The binder covers one face of a helical stretch of its target, a tetratricopeptide repeat protein from Hallella (the chain shown may be one domain of it). Most of this face is greasy or aromatic: Cys73, Ala76, Ile77, Tyr80, Phe85, Tyr92 and Leu96. Polar and charged groups sit among them, notably Asp81, Asn86, Glu89, Asn93 and Arg99.

Target sequence: MTTSTNHGASASNAAHAYEPDLARSYNNLANLYRDTQRFTESEKMYKAALEIRKRLAEANPQAYEPVLADSYCNLAILYYDTQRFNESEDMYNAALAIRERLGIEQPR

The binder is a nanobody, numbered sequentially along the chain shown. Its three variable loops, CDR1, CDR2 and CDR3, do most of the touching, helped by framework residues Asn73 and Asn76, which both hydrogen-bond to target Tyr80.

Starting binder, the first reference: EVKLVESGGGLVQPGGSLRLSCAASGSGAYLFKMGWYRQTPGKQRDLVADIRVAGGTKYGDSVKGRFTISRDNTKNTVYLQMNSLKPEDTAVYYCYGEDFSGRTYWGQGTQVTVSS

The two are predicted to dock like this:
Amino acid sequence: MTTSTNHGASASNAAHAYEPDLARSYNNLANLYRDTQRFTESEKMYKAALEIRKRLAEANPQAYEPVLADSYCNLAILYYDTQRFNESEDMYNAALAIRERLGIEQPR
Amino acid sequence: EVKLVESGGGLVQPGGSLRLSCAASGSGAYLFKMGWYRQTPGKQRDLVADIRVAGGTKYGDSVKGRFTISRDNTKNTVYLQMNSLKPEDTAVYYCYGEDFSGRTYWGQGTQVTVSS
């Protein structure tokens, strides 16, 4: 079977216009689900935002690594709220690794 | 805003023990790391101990083996058990916390004095 590879614009080009807003909307919905103790739905929405922000940060790290770190922190909070403390720490360590690349100063 | 409140300081003889507590309260009191620094006049604050949300700990070299840090995540409270106290442990002890946004918080400090 022979198939043509699509080199044209895809989600990476056109999707940049709407994907940041979509990720923000998923994040806001996840917050609402967490606040109303719908933890499974909350996790699903935070992860949806996270996956969008991973793609955005791969394409443009300077623009999107800060919000990617925020998505990791939001999951860390959810996992804290649900007493999943190892997963909470893992998510925050991912956020911290990003912030260290961006040059955030450590407390002294 | 997160507020940290320390308790448990005081005067103790060398070789004695004290237990410090620090409770975090307020909207958004989700703390990845909690612990203590201490400060003597004219010096910067030095790490005494901290503990992360999953229970990993770090101790300053001068307190290893004598001090034990623990936390109760359901109460957002951290404890420092200080045994075998020495005069050089005399300082103001500040509770410290770092939330999941990387923002840091300090308590008001509690005096620990180790003297005959």
């Amino acid at each position: 079977m022979t198939t043509s590879t699509n080199h044209g614009a895809s989600a990476s080009n056109a999707a940049h216009a709407y994907e940041p807003d979509l990720a923000r909307s998923y994040n806001n919905l996840a917050n609402l689900y967490r606040d109303t103790q719908r933890f499974t739905e909350s996790e699903k929405m935070y992860k949806a935002a996270l996956e969008i922000r991973k793609r955005l940060a791969e394409a443009n790290p300077q623009a999107y690594e800060p919000v990617l770190a925020d998505s990791y922190c939001n999951l860390a909070i959810l996992y804290y709220d649900t007493q999943r403390f190892n997963e909470s720490e893992d998510m925050y360590n991912a956020a911290l690794a990003i912030r260290e690349r961006l040059g955030i100063e450590q407390p002294r | 805003e997160v507020k940290l409140v320390e308790s448990g300081g005081g005067l103790v003889q060398p070789g004695g023990s004290l237990r410090l507590s620090c409770a975090a309260s307020g909207s958004g009191a989700y703390l990845f790391k909690m612990g203590w620094y201490r400060q003597t006049p004219g010096k910067q604050r030095d790490l005494v101990a901290d503990i992360r949300v999953a229970g990993g700990t770090k101790y300053g070299d001068s307190v290893k083996g004598r001090f034990t840090i623990s936390r109760d995540n359901t109460k957002n409270t951290v404890y420092l058990q200080m045994n075998s106290l020495k005069p050089e442990d005399t300082a103001v002890y500040y509770c410290y916390g770092e939330d999941f946004s990387g923002r840091t918080y300090w308590g008001q400090g509690t005096q620990v004095t180790v003297s005959s």

The binding effects described here are plausible, but they are only predictions, and the structures are likewise computed, not measured. Each trial edits the reference, meaning the best design so far.

Trial 1: Phe100 and Ser101

What happens when p.Phe100Leu and p.Ser101Asp are made together in CDR3? In the reference, Phe100 lies against target Ala76, Ile77, Tyr80 and Tyr92, while the backbone of Ser101 hydrogen-bonds to target Arg99.

Prediction: a large predicted loss, so the reference stays. The model gives no reliable placement for the pair, so new contacts cannot be read. Leu is greasy but has no aromatic ring, which may matter beside two tyrosines; the share owed to Asp101 is unknown.

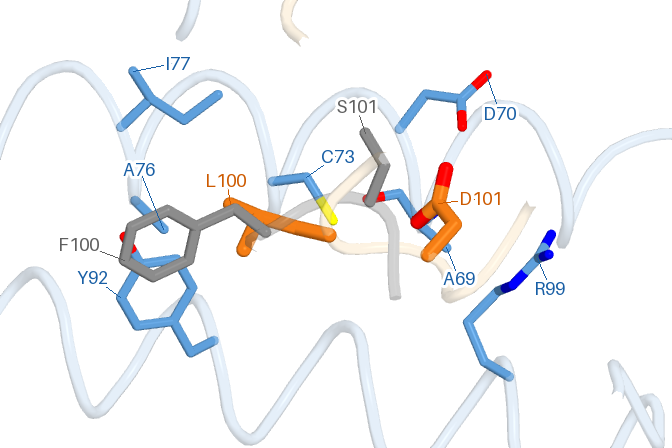
Binder edits p.Phe100Leu and p.Ser101Asp near target Ala76, Ile77, Tyr92 and Arg99, with the old side chains gray, the new ones orange and the target's residues blue. Each close-up shows one of several predicted models, with close polar atoms joined by dashes; the text counts only contacts that most of the models share.

Trial 2: Gly55 and Phe100

Does p.Phe100Leu fare differently when paired with p.Gly55Leu in CDR2? Gly55 has no steady contact with the target; Phe100 has the greasy and aromatic contacts just described.

Prediction: the pair ranks far lower than the reference, which is kept. Again no dependable pose emerges. Loss of the ring at 100 is a possible reason, but Leu55 changes too, and this trial cannot separate them.

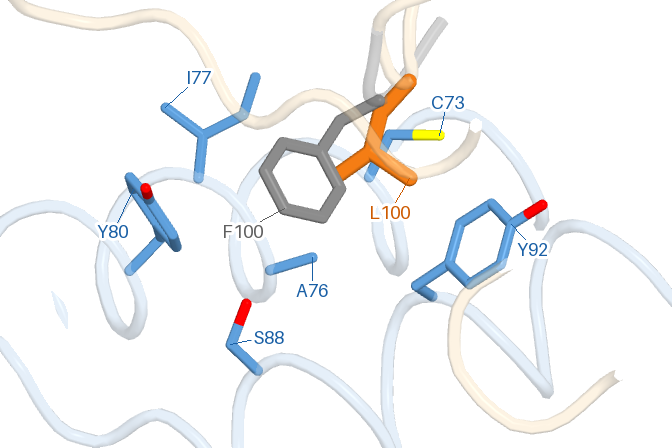
Binder edit p.Phe100Leu near target Ala76, Ile77, Tyr80 and Tyr92.

Trial 3: Val53, Gly55 and Ser101

Can CDR2 take a larger aromatic and a charge, with a lysine added in CDR3? The edits are p.Val53Tyr, p.Gly55Asp and p.Ser101Lys. Val53 packs against target Tyr80, Phe85 and Glu89; Gly55 touches nothing steadily; Ser101 offers its backbone bond to target Arg99.

Prediction: disfavored by the calculation, and the reference is unchanged. The new contacts are too uncertain to interpret. One plausible strain is Asp55, which brings negative charge to a loop near target Glu89, but no single edit can be blamed.

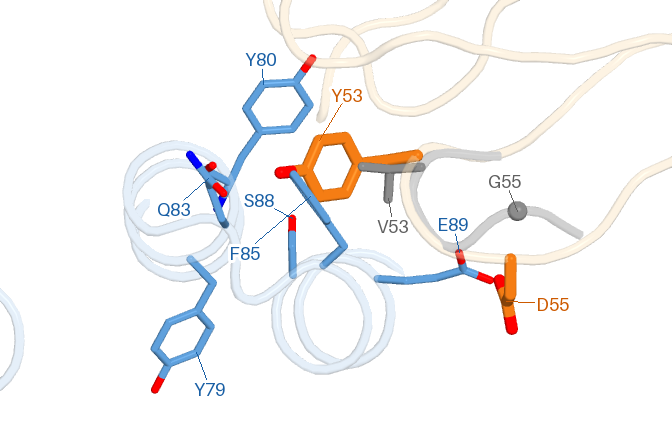
Binder edits p.Val53Tyr and p.Gly55Asp, laid onto the earlier design's pose, near target Tyr80, Phe85 and Glu89.

Trial 4: Leu31

What does p.Leu31Phe do in CDR1, where Leu31 only grazes target Tyr80?

Prediction: a predicted gain. Phe31 is carried forward in the new reference. It too only grazes Tyr80, so the contacts do not explain the improvement.

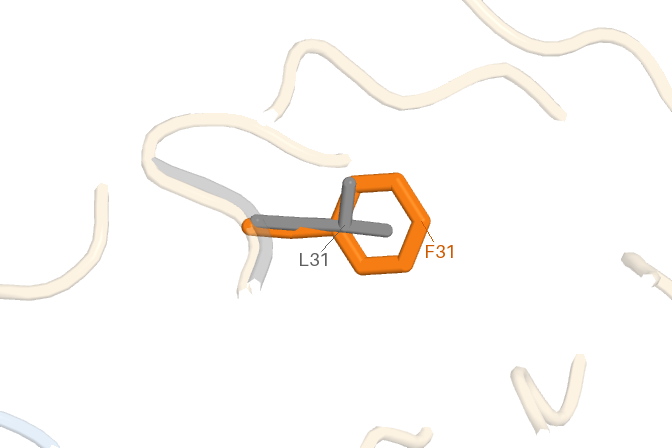
Binder edit p.Leu31Phe, with no target residue close enough to be drawn.

Trial 5: Phe32

Next door in CDR1, Phe32 packs against target Glu89, Tyr92 and Leu96. Can a small polar residue replace it, as in p.Phe32Thr?

Prediction: the edit ranks lower, and the reference keeps Phe32. Thr32 still meets Tyr92 but leaves Glu89 and Leu96, and the backbone of binder Gly102 drops its hydrogen bond to Tyr92. Thr's smaller size likely explains the narrower contact; whether that alone costs the ranking is unclear.

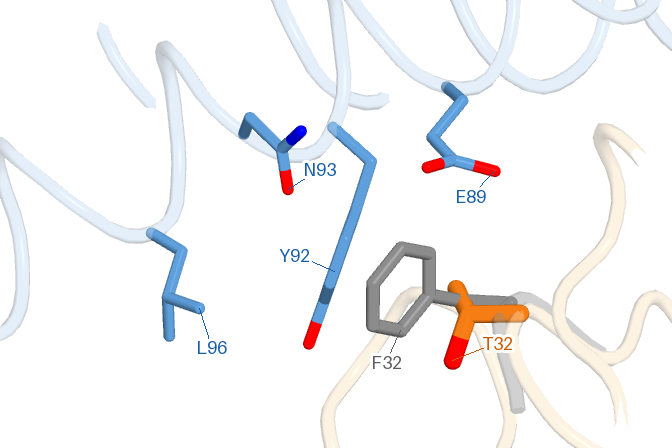
Binder edit p.Phe32Thr near target Glu89, Tyr92 and Leu96.

Trial 6: Phe100

Position 100 now changes alone. Can p.Phe100Asn, a polar swap, serve where Phe100 meets target Ala76, Ile77, Tyr80 and Tyr92?

Prediction: strongly disfavored by the calculation; Phe100 stays in the reference. No trustworthy pose is available for Asn100. A likely reason is that a polar amide without a ring suits this greasy, aromatic patch poorly.

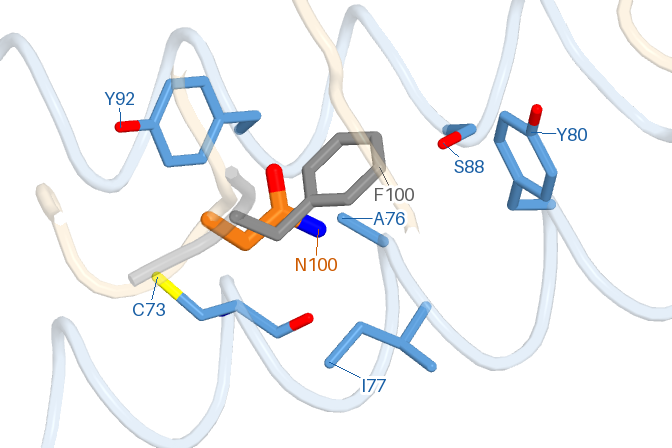
Binder edit p.Phe100Asn, laid onto the earlier design's pose, near target Ala76, Ile77, Tyr80 and Tyr92.

Trial 7: Asp99

The backbone of Asp99, in CDR3, hydrogen-bonds to target Tyr92. Does the side chain matter too, if p.Asp99Leu swaps acid for grease?

Prediction: a predicted loss, with the reference retained. Leu99 merely brushes Tyr92, and the backbone bond from binder Gly102 to the same tyrosine also disappears. Losing the negative charge may contribute, though the side chain shows no direct partner on the target.

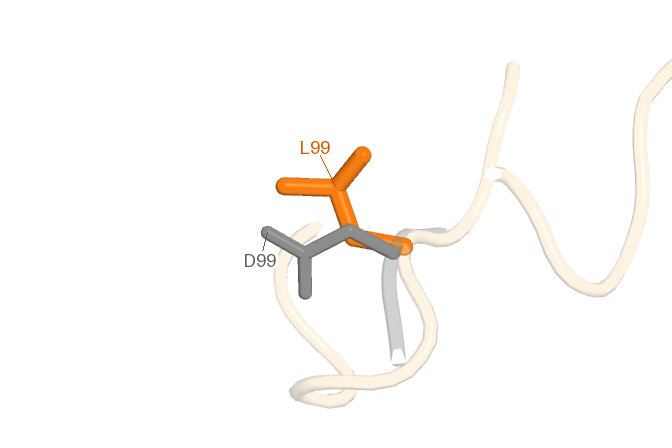
Binder edit p.Asp99Leu, with no target residue close enough to be drawn.

Trial 8: Phe32, Arg52 and Ala54

What if CDR1 gives up a ring while CDR2 is retuned? The edits are p.Phe32Gly, p.Arg52Lys and p.Ala54Ser. Phe32 packs on target Glu89, Tyr92 and Leu96; Arg52 just touches Glu89; Ala54 packs on Asn86 and Glu89, with a backbone hydrogen bond to Glu89.

Prediction: the trio is favored, and all three edits enter the new reference. Gly32 only skims Tyr92. Lys52 now packs on Glu89, Tyr92 and Asn93 and hydrogen-bonds to Asn93, while Ser54 adds hydrogen bonds to Asn86 and Glu89. The added polar contacts may help, but the credit cannot be divided among the edits.

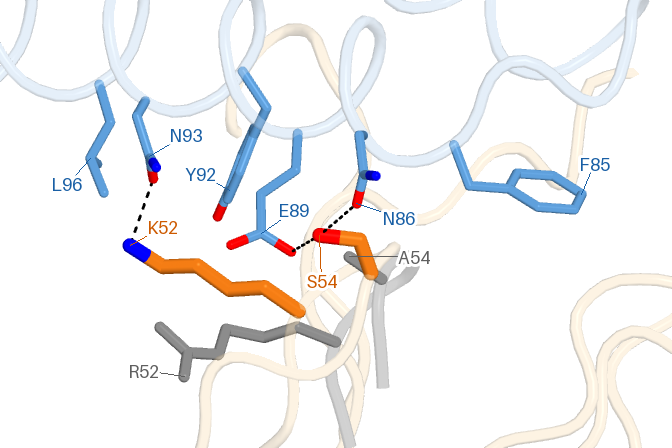
Binder edits p.Arg52Lys and p.Ala54Ser near target Asn86, Glu89, Tyr92 and Asn93.

Trial 9: Tyr30 and Asp99

How much do a hydroxyl and an acid's length matter? The edits are p.Tyr30Phe and p.Asp99Glu. Tyr30, in CDR1, packs on target Ile77, Tyr80 and Asp81 and hydrogen-bonds to Asp81; Asp99 now only grazes Tyr92.

Prediction: the variant ranks level with the reference, which is kept. Phe30 holds the same packing without the hydrogen bond, and Glu99 grazes Tyr92 as before. The ring may therefore count for more than the hydroxyl, and Glu keeps the charge at 99, though two small effects could also cancel.

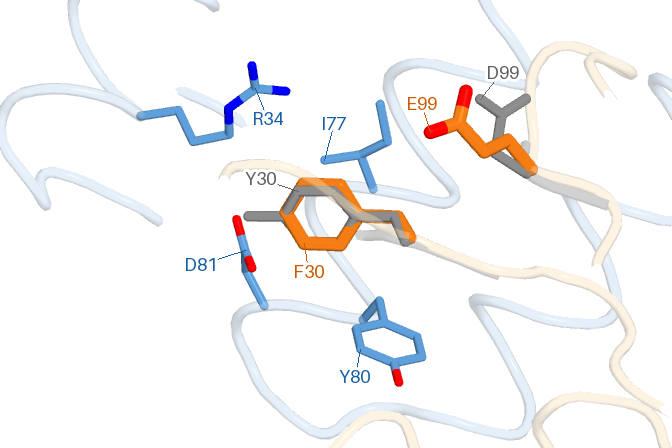
Binder edits p.Tyr30Phe and p.Asp99Glu near target Ile77, Tyr80 and Asp81.

Trial 10: Gly56 and Gly102

Can two glycines be put to work by p.Gly56Lys in CDR2 and p.Gly102Tyr in CDR3? Gly56 skims target Glu89, and Gly102 skims Arg99.

Prediction: the pair is disfavored, leaving the reference as it was. Tyr102 gains packing on Leu96, but Lys56 finds no steady partner. Binder Lys33 and Lys52 lose their packing on Tyr92, and Lys52 also loses its bond to Asn93. Bulk at 102 may disturb these neighbors, though Lys56 changes as well.

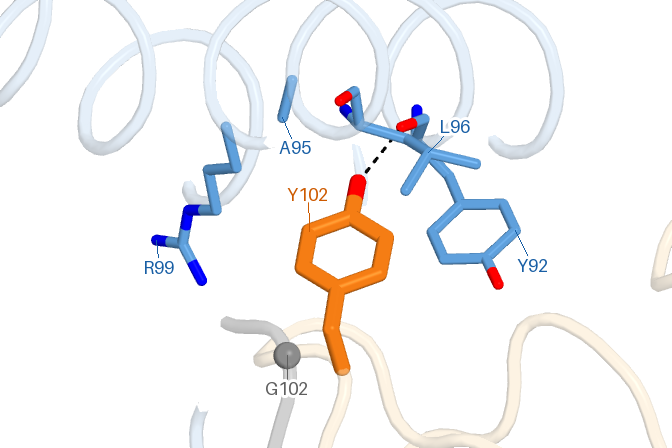
Binder edit p.Gly102Tyr near target Tyr92, Leu96 and Arg99.

Trial 11: Gly32

Would the reference do better with its ring back? The edit is p.Gly32Phe, at a site where Gly32 barely meets target Tyr92.

Prediction: it ranks lower, so Gly32 remains in the reference. Phe32 recovers packing on Glu89, Tyr92 and Leu96, and Gly102 regains its backbone bond to Tyr92. Yet binder Lys33 and Lys52 lose contacts with Tyr92, and Lys52 its bond to Asn93. The large ring probably crowds the lysines, so more contact at one position is not always a net gain.

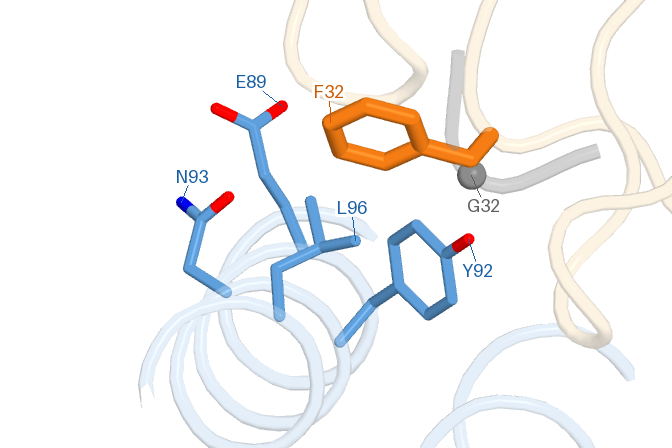
Binder edit p.Gly32Phe near target Glu89, Tyr92 and Leu96.

Trial 12: Phe100

Is greasiness enough at position 100? The edit p.Phe100Ile tests this where Phe100 packs on target Cys73, Ala76, Ile77, Tyr80 and Tyr92, with a backbone hydrogen bond to Arg99.

Prediction: a large predicted loss, and Phe100 stays. Ile100 keeps every one of those contacts; only the packing of binder Asn73 on Tyr80 goes. The contact list does not account for so large a drop, but the missing aromatic ring is a reasonable suspect.

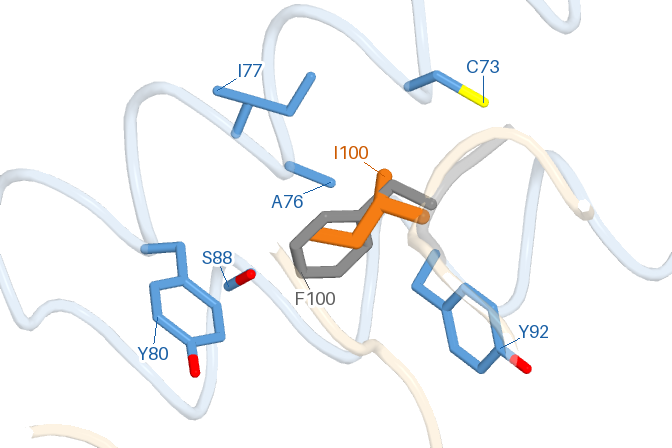
Binder edit p.Phe100Ile near target Cys73, Ala76, Ile77, Tyr80 and Tyr92.

Trial 13: Gly102

What if the largest side chain goes in alone at 102, as p.Gly102Trp, where Gly102 just grazes target Arg99?

Prediction: far lower in rank than the reference, which is unchanged. Trp102 packs on Cys73, Tyr92, Ala95, Leu96 and Arg99, but the backbone of binder Phe100 loses its hydrogen bond to Arg99. The bulk likely displaces the loop around Phe100.

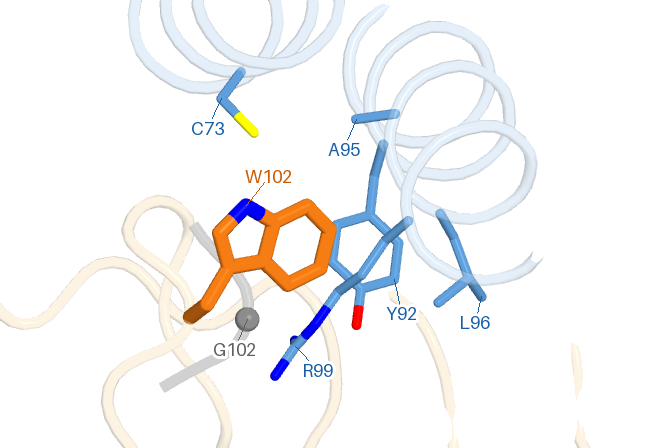
Binder edit p.Gly102Trp near target Cys73, Tyr92, Leu96 and Arg99.

Trial 14: Lys52 and Ser101

Lys52 packs on target Glu89, Tyr92 and Asn93 and hydrogen-bonds to Asn93; Ser101 only skims Cys73 and Arg99. What do p.Lys52Arg and p.Ser101Lys do together?

Prediction: a predicted gain, and both edits join the new reference. Arg52 forms a salt bridge with Glu89 and keeps a bond to Asn93, while Lys101 still only skims its neighbors. Binder Lys33 loses its packing on Tyr92, and Val53 its packing on Phe85. The pairing of opposite charges at Glu89 may help, but the two edits are not separated.

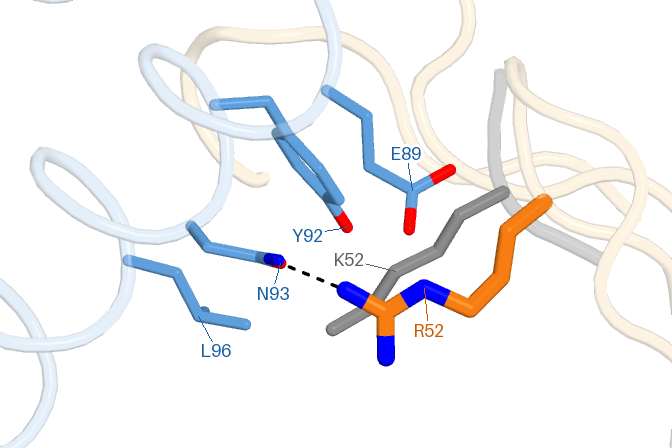
Binder edit p.Lys52Arg near target Glu89, Tyr92 and Asn93.

Trial 15: Tyr30 and Lys33

Can CDR1 manage with p.Tyr30Thr and p.Lys33Val? Tyr30 packs on target Ile77, Tyr80 and Asp81 and hydrogen-bonds to Asp81; Lys33 grazes Tyr92.

Prediction: disfavored, with the reference kept. Thr30 reaches only Tyr80. Val33 packs on Tyr92, and binder Val53 regains Phe85. The lost ring at 30 may outweigh those gains, though Val33 could share the cost.

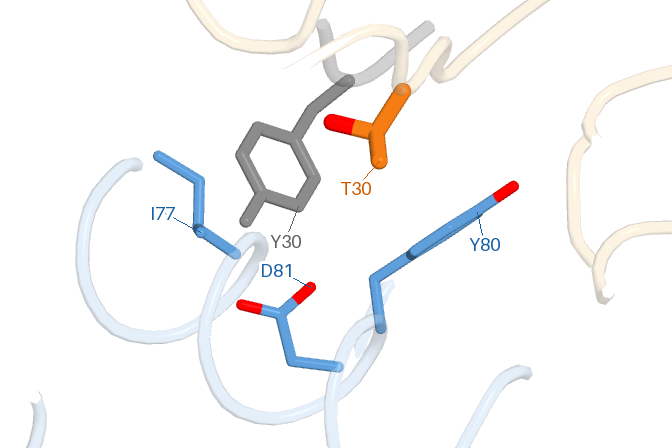
Binder edit p.Tyr30Thr near target Ile77, Tyr80 and Asp81.

Trial 16: Asp99 and Phe100

Can flexible, greasy Met stand in for the ring? The edits are p.Asp99Val and p.Phe100Met. Asp99 grazes target Tyr92; Phe100 packs on Ala76, Ile77, Tyr80 and Tyr92, with its backbone bonded to Arg99.

Prediction: a large predicted loss; the reference stands. No reliable pose shows what replaces the old contacts. Losing both an aromatic ring and a negative charge may contribute, in unknown shares.

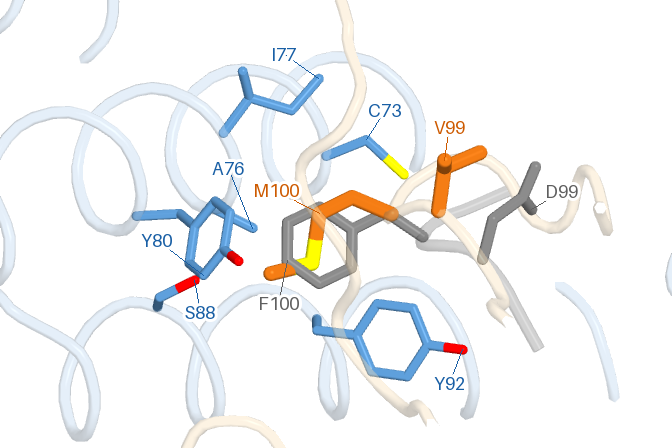
Binder edits p.Asp99Val and p.Phe100Met near target Ala76, Ile77, Tyr80 and Tyr92.

The design to keep

The overall best is the reference set in trial 14. Compared with the start it carries p.Leu31Phe, p.Phe32Gly, p.Ala54Ser and p.Ser101Lys; position 52 is Arg again, as it was at the outset. The calculation ranks it far higher than the start, with a confidently modelled interface.

Final binder: EVKLVESGGGLVQPGGSLRLSCAASGSGAYFGKMGWYRQTPGKQRDLVADIRVSGGTKYGDSVKGRFTISRDNTKNTVYLQMNSLKPEDTAVYYCYGEDFKGRTYWGQGTQVTVSS

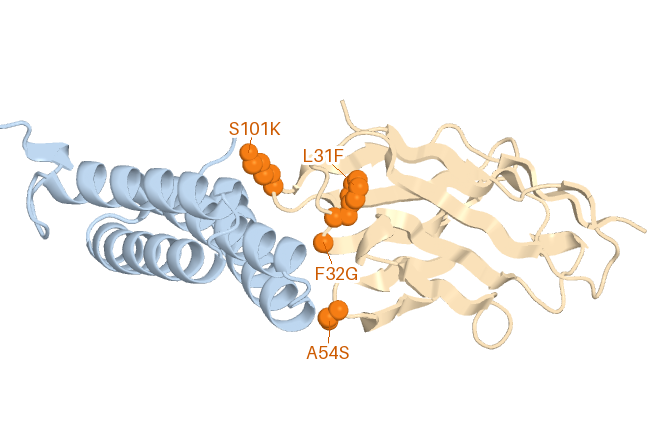
The whole final complex, with the target pale blue, the binder pale orange and the side chains that differ from the start as orange spheres.

What this target wants from a binder

The predictions favor an aromatic anchor at position 100, set among target Ala76, Ile77, Tyr80 and Tyr92. Asn and Ile each bring a large loss alone, and sets containing Leu or Met do no better. Position 30 also seems to want a ring: Phe ranks level with Tyr in a paired trial, while Thr falls in another.

Near target Glu89, a positive side chain at 52 suits the surface; Lys and Arg both appear in favored sets. Small, polar Ser54 belongs to one of those sets too, so its own share is unknown. Position 99 appears to prefer an acid, since Leu alone is disfavored and Glu, in a pair, is tolerated.

Space matters as well. Gly32 is preferred to Phe in the later reference, although Thr loses to Phe in an earlier one. Gly102 is best left small: Trp alone is strongly disfavored, and Tyr falls within a pair. Phe31 helps alone, for reasons the contacts do not show. Lys101 appears in both a losing and a winning set, so its value stays open.

Val53, Asn73, Asn76 and Glu98 also hold the interface, through target Tyr80, Phe85, Glu89 and Tyr92. The last three are never varied, and Val53 only within a losing set, so keeping them is the cautious choice. Above all, avoid trading away the ring at 100, or adding bulk at 102 simply to gain contacts.